Scientist: The target is a DNA helicase, possibly a single domain of it: MNLTETNAFLAWVTQHDGRVSNAPSAVEIWQASLNNATPAEAKQAILEHYRGNEDTPASPAGIRKRTLTIRTTAEAQTRAITATAPVKHPNSWRSRNPEEWDRLTEQGKQDRRAELAARGLL

The starting minibinder is: SEYERNKAMAEDIASYREYYFKEGYEEYGRQATDVLFYILKNSELPKKDPMFSKLFEEELLSQ

Structure prediction before any mutation:
């Protein structure tokens, strides 16, 4: 987050927990901790902190740690949802079947040109 | 099934293409694009799956 986003974020947090300062020096410290986090990740980290612990105020280091876990989990979940098949052998099919690969490459070029011609786009 | 074999092959080739372009292997990336187009054109994937239908049109019309 940049300074503007961090200031808005702290203004929101302090409405819930007055122990979290939004003074200019606090904004600088929080921005340094959350420089690579998005506003959405920071908001989620705050919500998770107070769901499990109301006795301690949110801290820059604690929220930063939560944002890193949130990002890693979201990336793993996206990879699982949109996963291409794991590459067991990086392009080993081409290495073992170079003539077939070359033939299919050429056929793909011809098929693309034929489809464009059929649509009148050549 | 032939559909599932073609789907697995298309997914593998899309993975190779993504790797090749990401790493700067443009010639291999273009080859993978052509092989992917062949599979999409000559299978039922675009007819039965909107994701492959969209991919087919994007590869056809890209510059």
């Amino acid at each position: 987050m940049n300074l503007t986003e961090t200031n808005a974020f702290l203004a929101w947090v302090t409405q819930h927990d007055g122990r979290v300062s939004n003074a200019p020096s606090a904004v600088e410290i929080w921005q340094a901790s959350l420089n690579n986090a998005t506003p959405a990740e920071a908001k989620q980290a705050i919500l998770e902190h107070y769901r499990g612990n109301e006795d301690t105020p949110a801290s820059p280091a604690g929220i930063r740690k939560r944002t890193l876990t949130i990002r890693t989990t979201a990336e793993a979940q996206t990879r699982a949802i949109t996963a291409t098949a794991p590459v067991k052998h990086p392009n080993s099919w081409r290495s073992r079947n170079p003539e077939e690969w070359d033939r299919l490459t050429e056929q793909g070029k011809q098929d693309r040109r034929a489809e464009l011609a059929a649509r009148g786009l050549l | 099934s032939e559909y599932e074999r073609n789907k697995a092959m298309a997914e593998d080739i899309a993975s190779y293409r993504e790797y090749y372009f990401k790493e700067g292997y443009e010639e291999y990336g273009r080859q993978a694009t052509d092989v992917l187009f062949y599979i999409l054109k000559n299978s039922e994937l675009p007819k039965k799956d909107p994701m492959f239908s969209k991919l087919f049109e994007e590869e056809l019309l890209s510059q």

All structures and binding outcomes here are computed, not measured.

Is a candidate with glutamate in place of both Ala32 and Val35, and arginine in place of Phe56, an upgrade?

Colleague: No, a large predicted downgrade. Originally, binder Ala32 and Val35 rest against target Trp101, Val35 also meets target Leu104 and Thr105, and Phe56 lies against target Glu115. The candidate cannot be placed reliably, plausibly because charges suit that largely nonpolar tryptophan patch poorly. The start remains the reference, our best design so far.

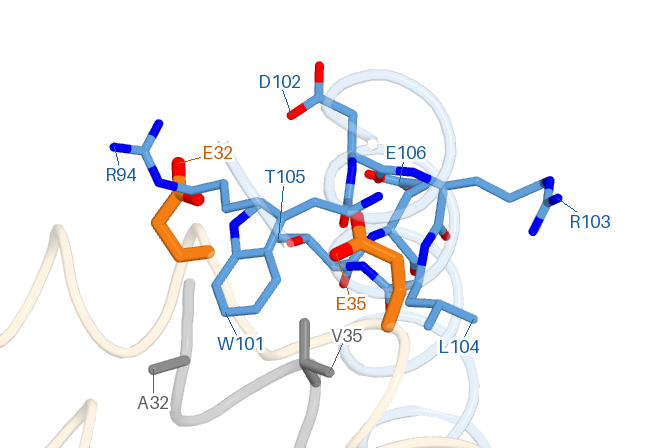
Glutamates at binder positions 32 and 35 are overlaid on the reference pose near target Trp101, Leu104 and Thr105, with old side chains gray, new ones orange and target residues blue. Here and below, any dashes link polar atoms that lie close in one sampled model; the text follows the consensus of the predictions, so the two can differ.

Scientist: Evaluate the effect on affinity of arginine in place of both Tyr16 and Tyr38, with leucine in place of Asp34.

Colleague: Predicted affinity decreases. In the reference, Tyr16 contacts target Val87, Asp34 meets target Thr105 and Lys109, and Tyr38 covers target Leu104 and Gln107. Losing aromatic packing may hurt, but the new pose is too uncertain to tell.

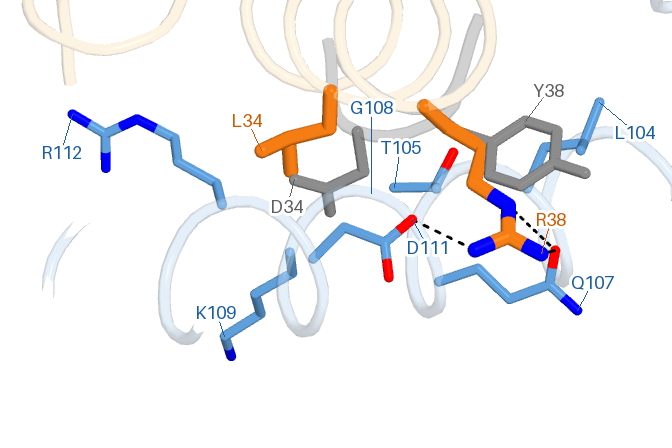
Binder Leu34 and Arg38 appear with target Leu104, Thr105, Gln107 and Lys109.

Scientist: Is binding lower or higher with tyrosine in place of Phe37 and glutamate in place of Lys54?

Colleague: Lower, in the prediction. Phe37 lies against target Asp111 and Arg112, while Lys54 has no consistent partner. With no dependable pose for the candidate, neither the added hydroxyl nor the charge reversal can be singled out.

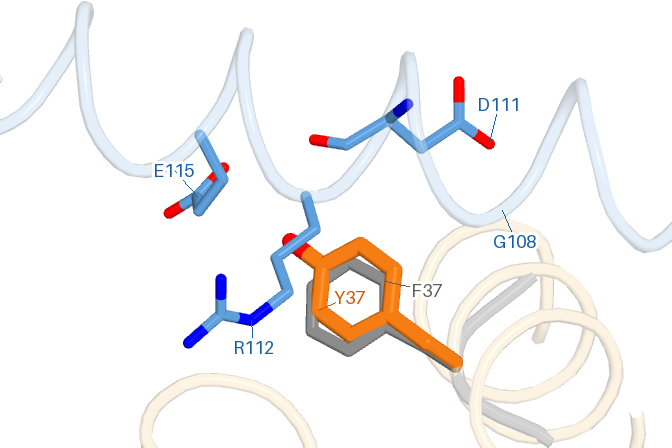
Tyrosine in place of Phe37 is overlaid on the reference pose beside target Asp111 and Arg112.

Scientist: Does it bind better with phenylalanine in place of Asp34 and serine in place of Leu60?

Colleague: No, it is predicted to bind worse. Leu60 nestles against target Glu115, Leu116 and Arg119, and serine may be too small to fill that space. The new ring could also crowd target Thr105 and Lys109, though the pose is unresolved.

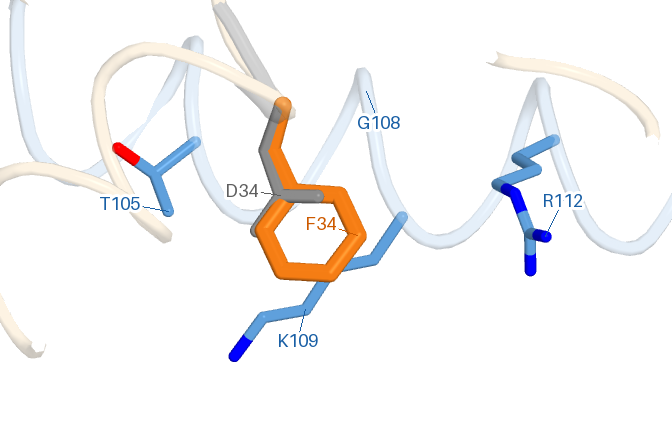
Phenylalanine in place of Asp34 is overlaid on the reference pose near target Thr105 and Lys109.

Scientist: Is phenylalanine in place of Gln31, with tryptophan in place of Ala32, an upgrade?

Colleague: No, a steep downgrade as modelled. Both original residues touch target Trp101, and Gln31 hydrogen-bonds to it. Phenylalanine's side chain cannot make that bond, and the bulky rings probably crowd the site. No reliable pose emerges.

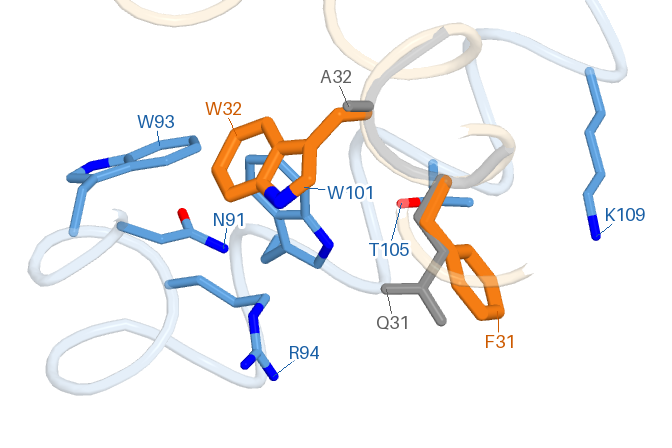
Binder Phe31 and Trp32 are overlaid on the reference pose around target Trp101 and Thr105.

Scientist: How does phenylalanine in place of Glu58 affect affinity?

Colleague: It has no discernible effect on predicted affinity. Neither side chain holds a steady contact with the target, which may explain the indifference. The start is still the reference.

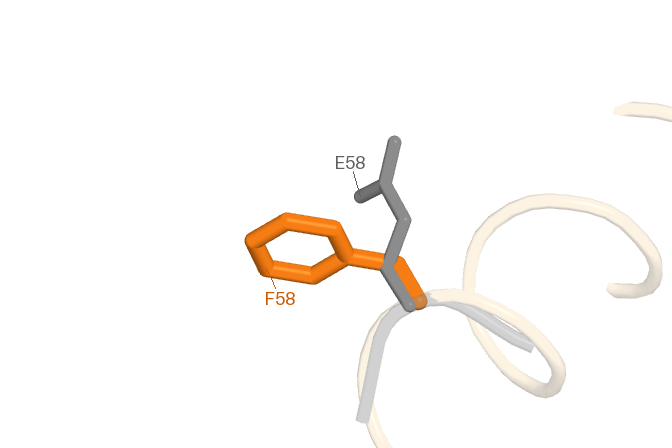
Phenylalanine in place of Glu58 is shown with the old binder overlaid and no target residue nearby.

Scientist: Is binding lower or higher with glutamine in place of Phe37, valine in place of Tyr38 and tyrosine in place of Phe56?

Colleague: Predicted binding is lower. The original rings cover the target helix from Leu104 to Glu115. Glutamine and valine offer less packing surface, a possible cause, but the candidate's placement is uncertain.

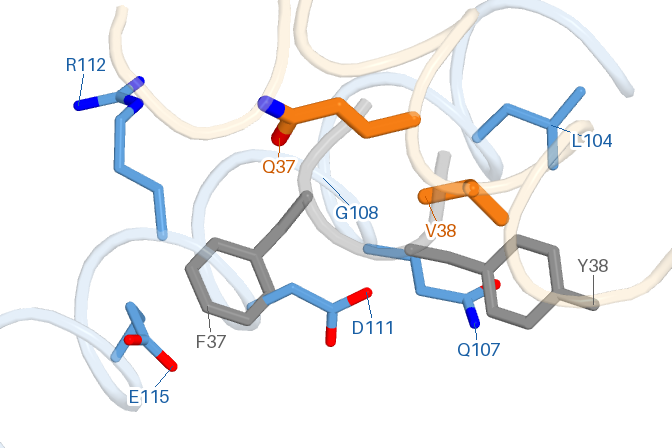
Binder Gln37 and Val38 appear with target Leu104, Gln107, Asp111 and Arg112.

Scientist: Does it bind better with leucine in place of Tyr20, arginine in place of Asp34 and histidine in place of Asn42?

Colleague: No, computed binding is about the same. Leu20 gives up a faint contact with target Arg94, and His42 keeps the hydrogen bond to target Asp111. Arg34 adds packing against target Gly108 and Arg112, but approaches the latter's positive charge. The binder shifts, with Tyr16 gaining target Arg94 and Trp101 while Phe56 loses target Glu115. These effects may cancel, and the reference stays.

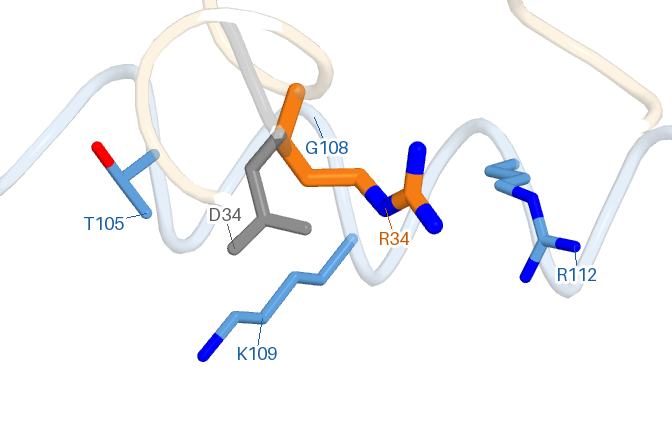
Arginine in place of Asp34 appears with target Thr105, Gly108, Lys109 and Arg112.

Scientist: Is it an upgrade to put leucine in place of Phe37, proline in place of Glu57 and phenylalanine in place of Leu61?

Colleague: No, a large computed downgrade. Proline removes Glu57's salt bridge to target Arg119 and may disrupt the binder's helix. The ring against target Asp111 and Arg112 goes too, whereas Leu61 has only marginal contacts to lose. No trustworthy pose separates these effects.

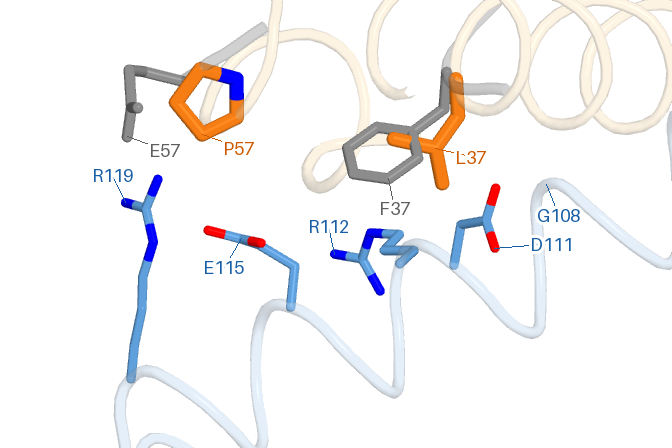
Binder Leu37 and Pro57 are overlaid on the reference pose near target Asp111, Arg112 and Arg119.

Scientist: Evaluate glutamate in place of Asp12, phenylalanine in place of Glu58 and leucine in place of Glu59.

Colleague: Predicted affinity increases greatly. Phe58 now settles against target Ala74, Glu75 and Thr78. Glu12 only grazes target Ser92, and Leu59 trades a backbone hydrogen bond to target Arg112 for a light touch. Binder Tyr19 and Val35 gain target His89 and Trp93, respectively. Since Phe58 alone makes no difference, the gain seems to need one or both companions. This candidate becomes the reference.

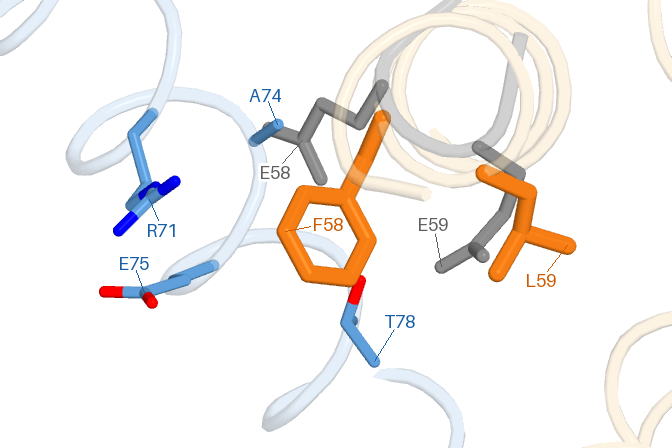
Binder Phe58 and Leu59 appear with target Ala74, Glu75 and Thr78, with the old binder overlaid.

Scientist: Is binding lower or higher with aspartate in place of Ser15?

Colleague: Lower, as modelled. Ser15 brushes target Thr82, Ala85 and His89, while aspartate finds no lasting contact. A carboxylate may be too costly to strip of water there.

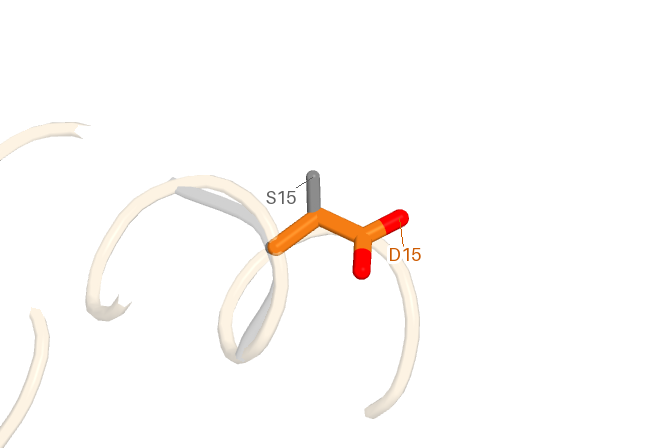
Aspartate in place of Ser15 is shown with the old binder overlaid and no target residue nearby.

Scientist: Does it bind better with threonine in place of Val35 and asparagine in place of Leu55?

Colleague: No, the prediction is far worse. Val35 sits among target Trp93, Trp101, Leu104 and Thr105, and Leu55 against target Thr78 and Ile81. The new pose is unclear, but both changes put polar groups where hydrophobic packing probably matters.

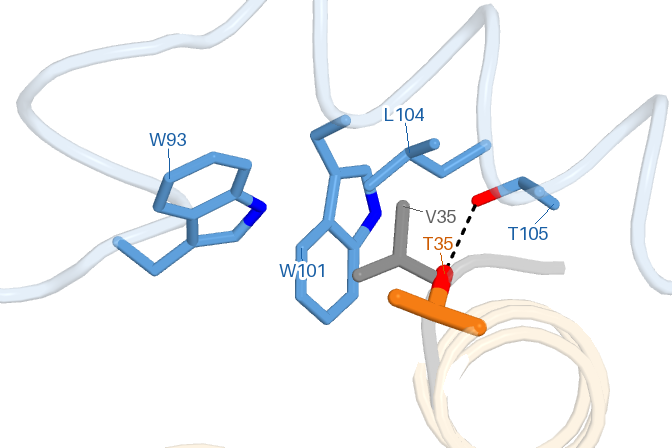
Threonine in place of Val35 appears among target Trp93, Trp101, Leu104 and Thr105.

Scientist: Is glutamate in place of Tyr16 an upgrade?

Colleague: Yes, a predicted upgrade. In the current reference, Tyr16 touches target Asn91 and hydrogen-bonds to the backbone of target Ser92. Glutamate lies against target Ser92 and Trp93 and bonds to the latter's backbone. Binder Glu12 gains packing with target Trp93 and a salt bridge to target Arg96, although binder Val35 loses that tryptophan. The slimmer side chain may let this helix seat better. This becomes the reference.

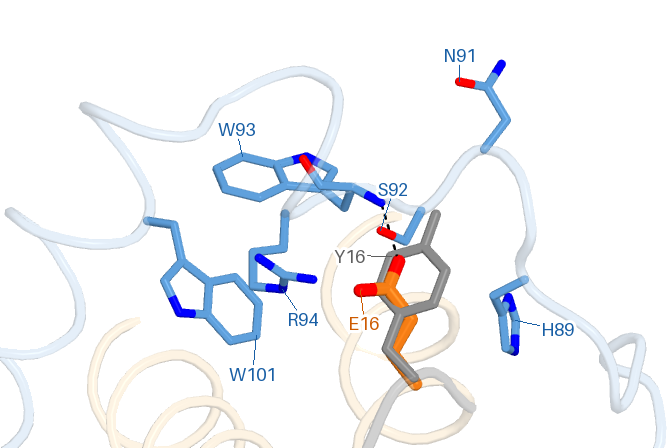
Glutamate in place of Tyr16 appears with target Asn91, Ser92 and Trp93.

Scientist: What happens to affinity with phenylalanine in place of Lys54, asparagine in place of Phe56 and aspartate in place of Leu60?

Colleague: Computed affinity falls sharply. Position 54 loses target Gln77, position 56 loses target Glu115, and position 60 lets go of target Arg112, Glu115, Leu116 and Arg119. The binder shifts and its Leu59 takes over some of that packing, apparently without making up the loss.

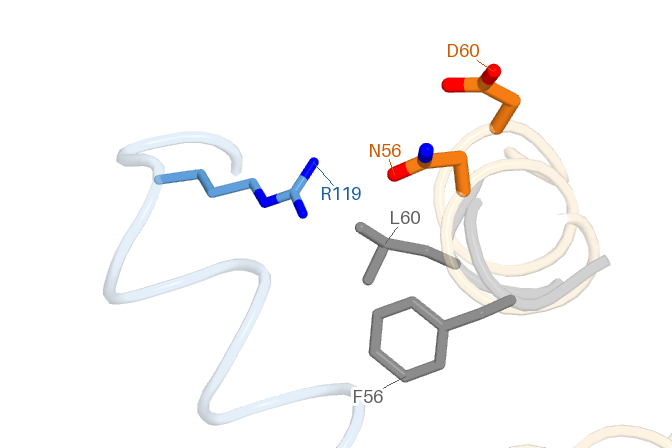
Binder Asn56 and Asp60 appear near target Arg119, with the old binder overlaid.

Scientist: Is binding lower or higher with aspartate in place of Ser15, glutamate in place of Lys54 and lysine in place of Phe58?

Colleague: It is expected to be lower. Ser15's hydrogen bond to the backbone of target Pro86 disappears, as do Lys54's contact with target Gln77 and Phe58's with target Ala74 and Glu75. Binder Met51 and Phe52 also leave target Ile81. Asp15 is unfavorable alone in an earlier candidate, so it probably contributes.

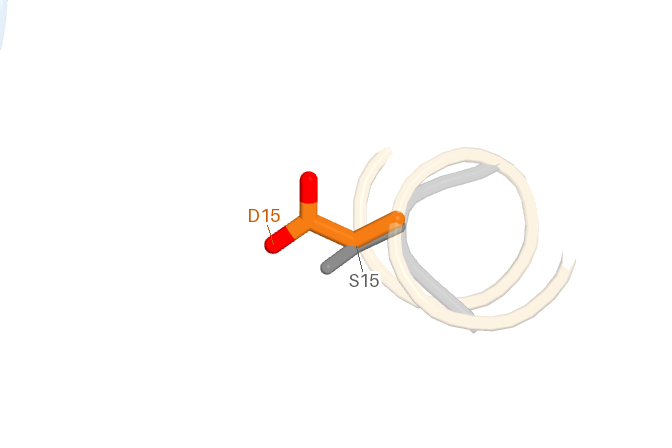
Aspartate in place of Ser15 appears with the old binder superimposed and no target residue close enough to draw.

Scientist: Does it bind better with leucine in place of Met9 and tyrosine in place of Phe52?

Colleague: Yes, it is predicted to bind better. Position 9 still meets target Trp93 and position 52 still meets target Ile81, while binder Lys41 loses its packing against target Asp111. The contacts do not explain the gain. Both changes enter the reference.

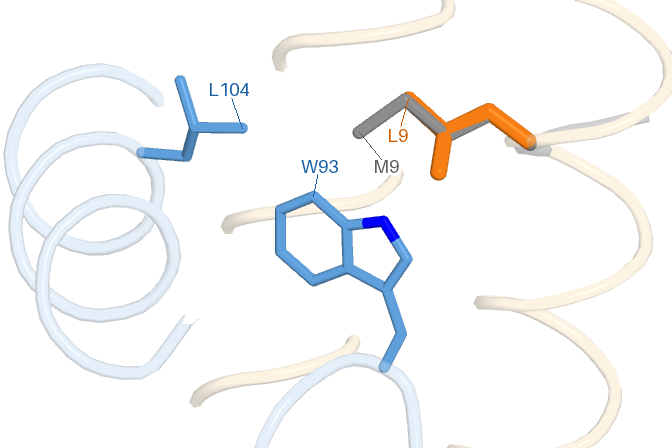
Leucine in place of Met9 appears with target Trp93 and Leu104.

Scientist: Which candidate ranks best overall?

Colleague: That one, which carries Leu9, Glu12, Glu16, Tyr52, Phe58 and Leu59. It has a confidently modelled interface and is predicted to bind far better than the start: SEYERNKALAEEIASEREYYFKEGYEEYGRQATDVLFYILKNSELPKKDPMYSKLFEFLLLSQ

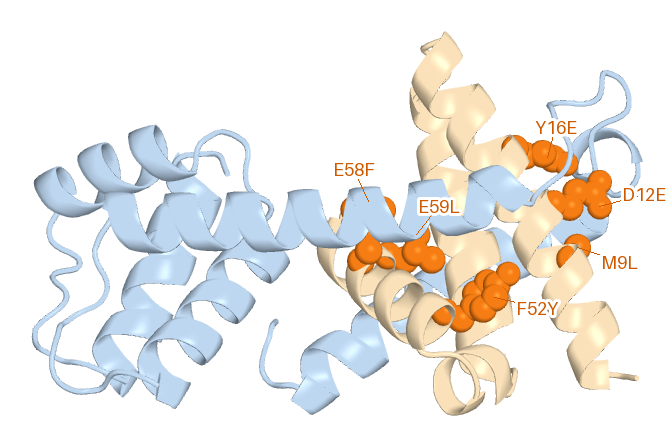
The final complex shows the target in pale blue, the binder in pale orange and side chains that differ from the start as orange spheres.

Scientist: What does this target want from a binder?

Colleague: The predictions favor a close fit around target Trp101, from hydrogen-bonding Gln31, small Ala32 and nonpolar Val35, with aromatic Phe37 and Tyr38 further along the binder's helix. Near target Trp93 and Arg96, they favor nonpolar Leu9 and glutamates at binder positions 12 and 16, while small, neutral Ser15 bonds to the target's backbone at Pro86.

On the binder's last helix, they favor hydrophobic or aromatic side chains at 52, 55 and 58 facing target Ala74 through Ile81, and at 56 and 60 near target Glu115, with acidic Glu57 pairing with target Arg119.

They disfavor aspartate at binder position 15. Judging only from combined changes, they also disfavor charge or bulk against target Trp101, polar replacements for binder Val35, Leu55 or Leu60, and proline at position 57.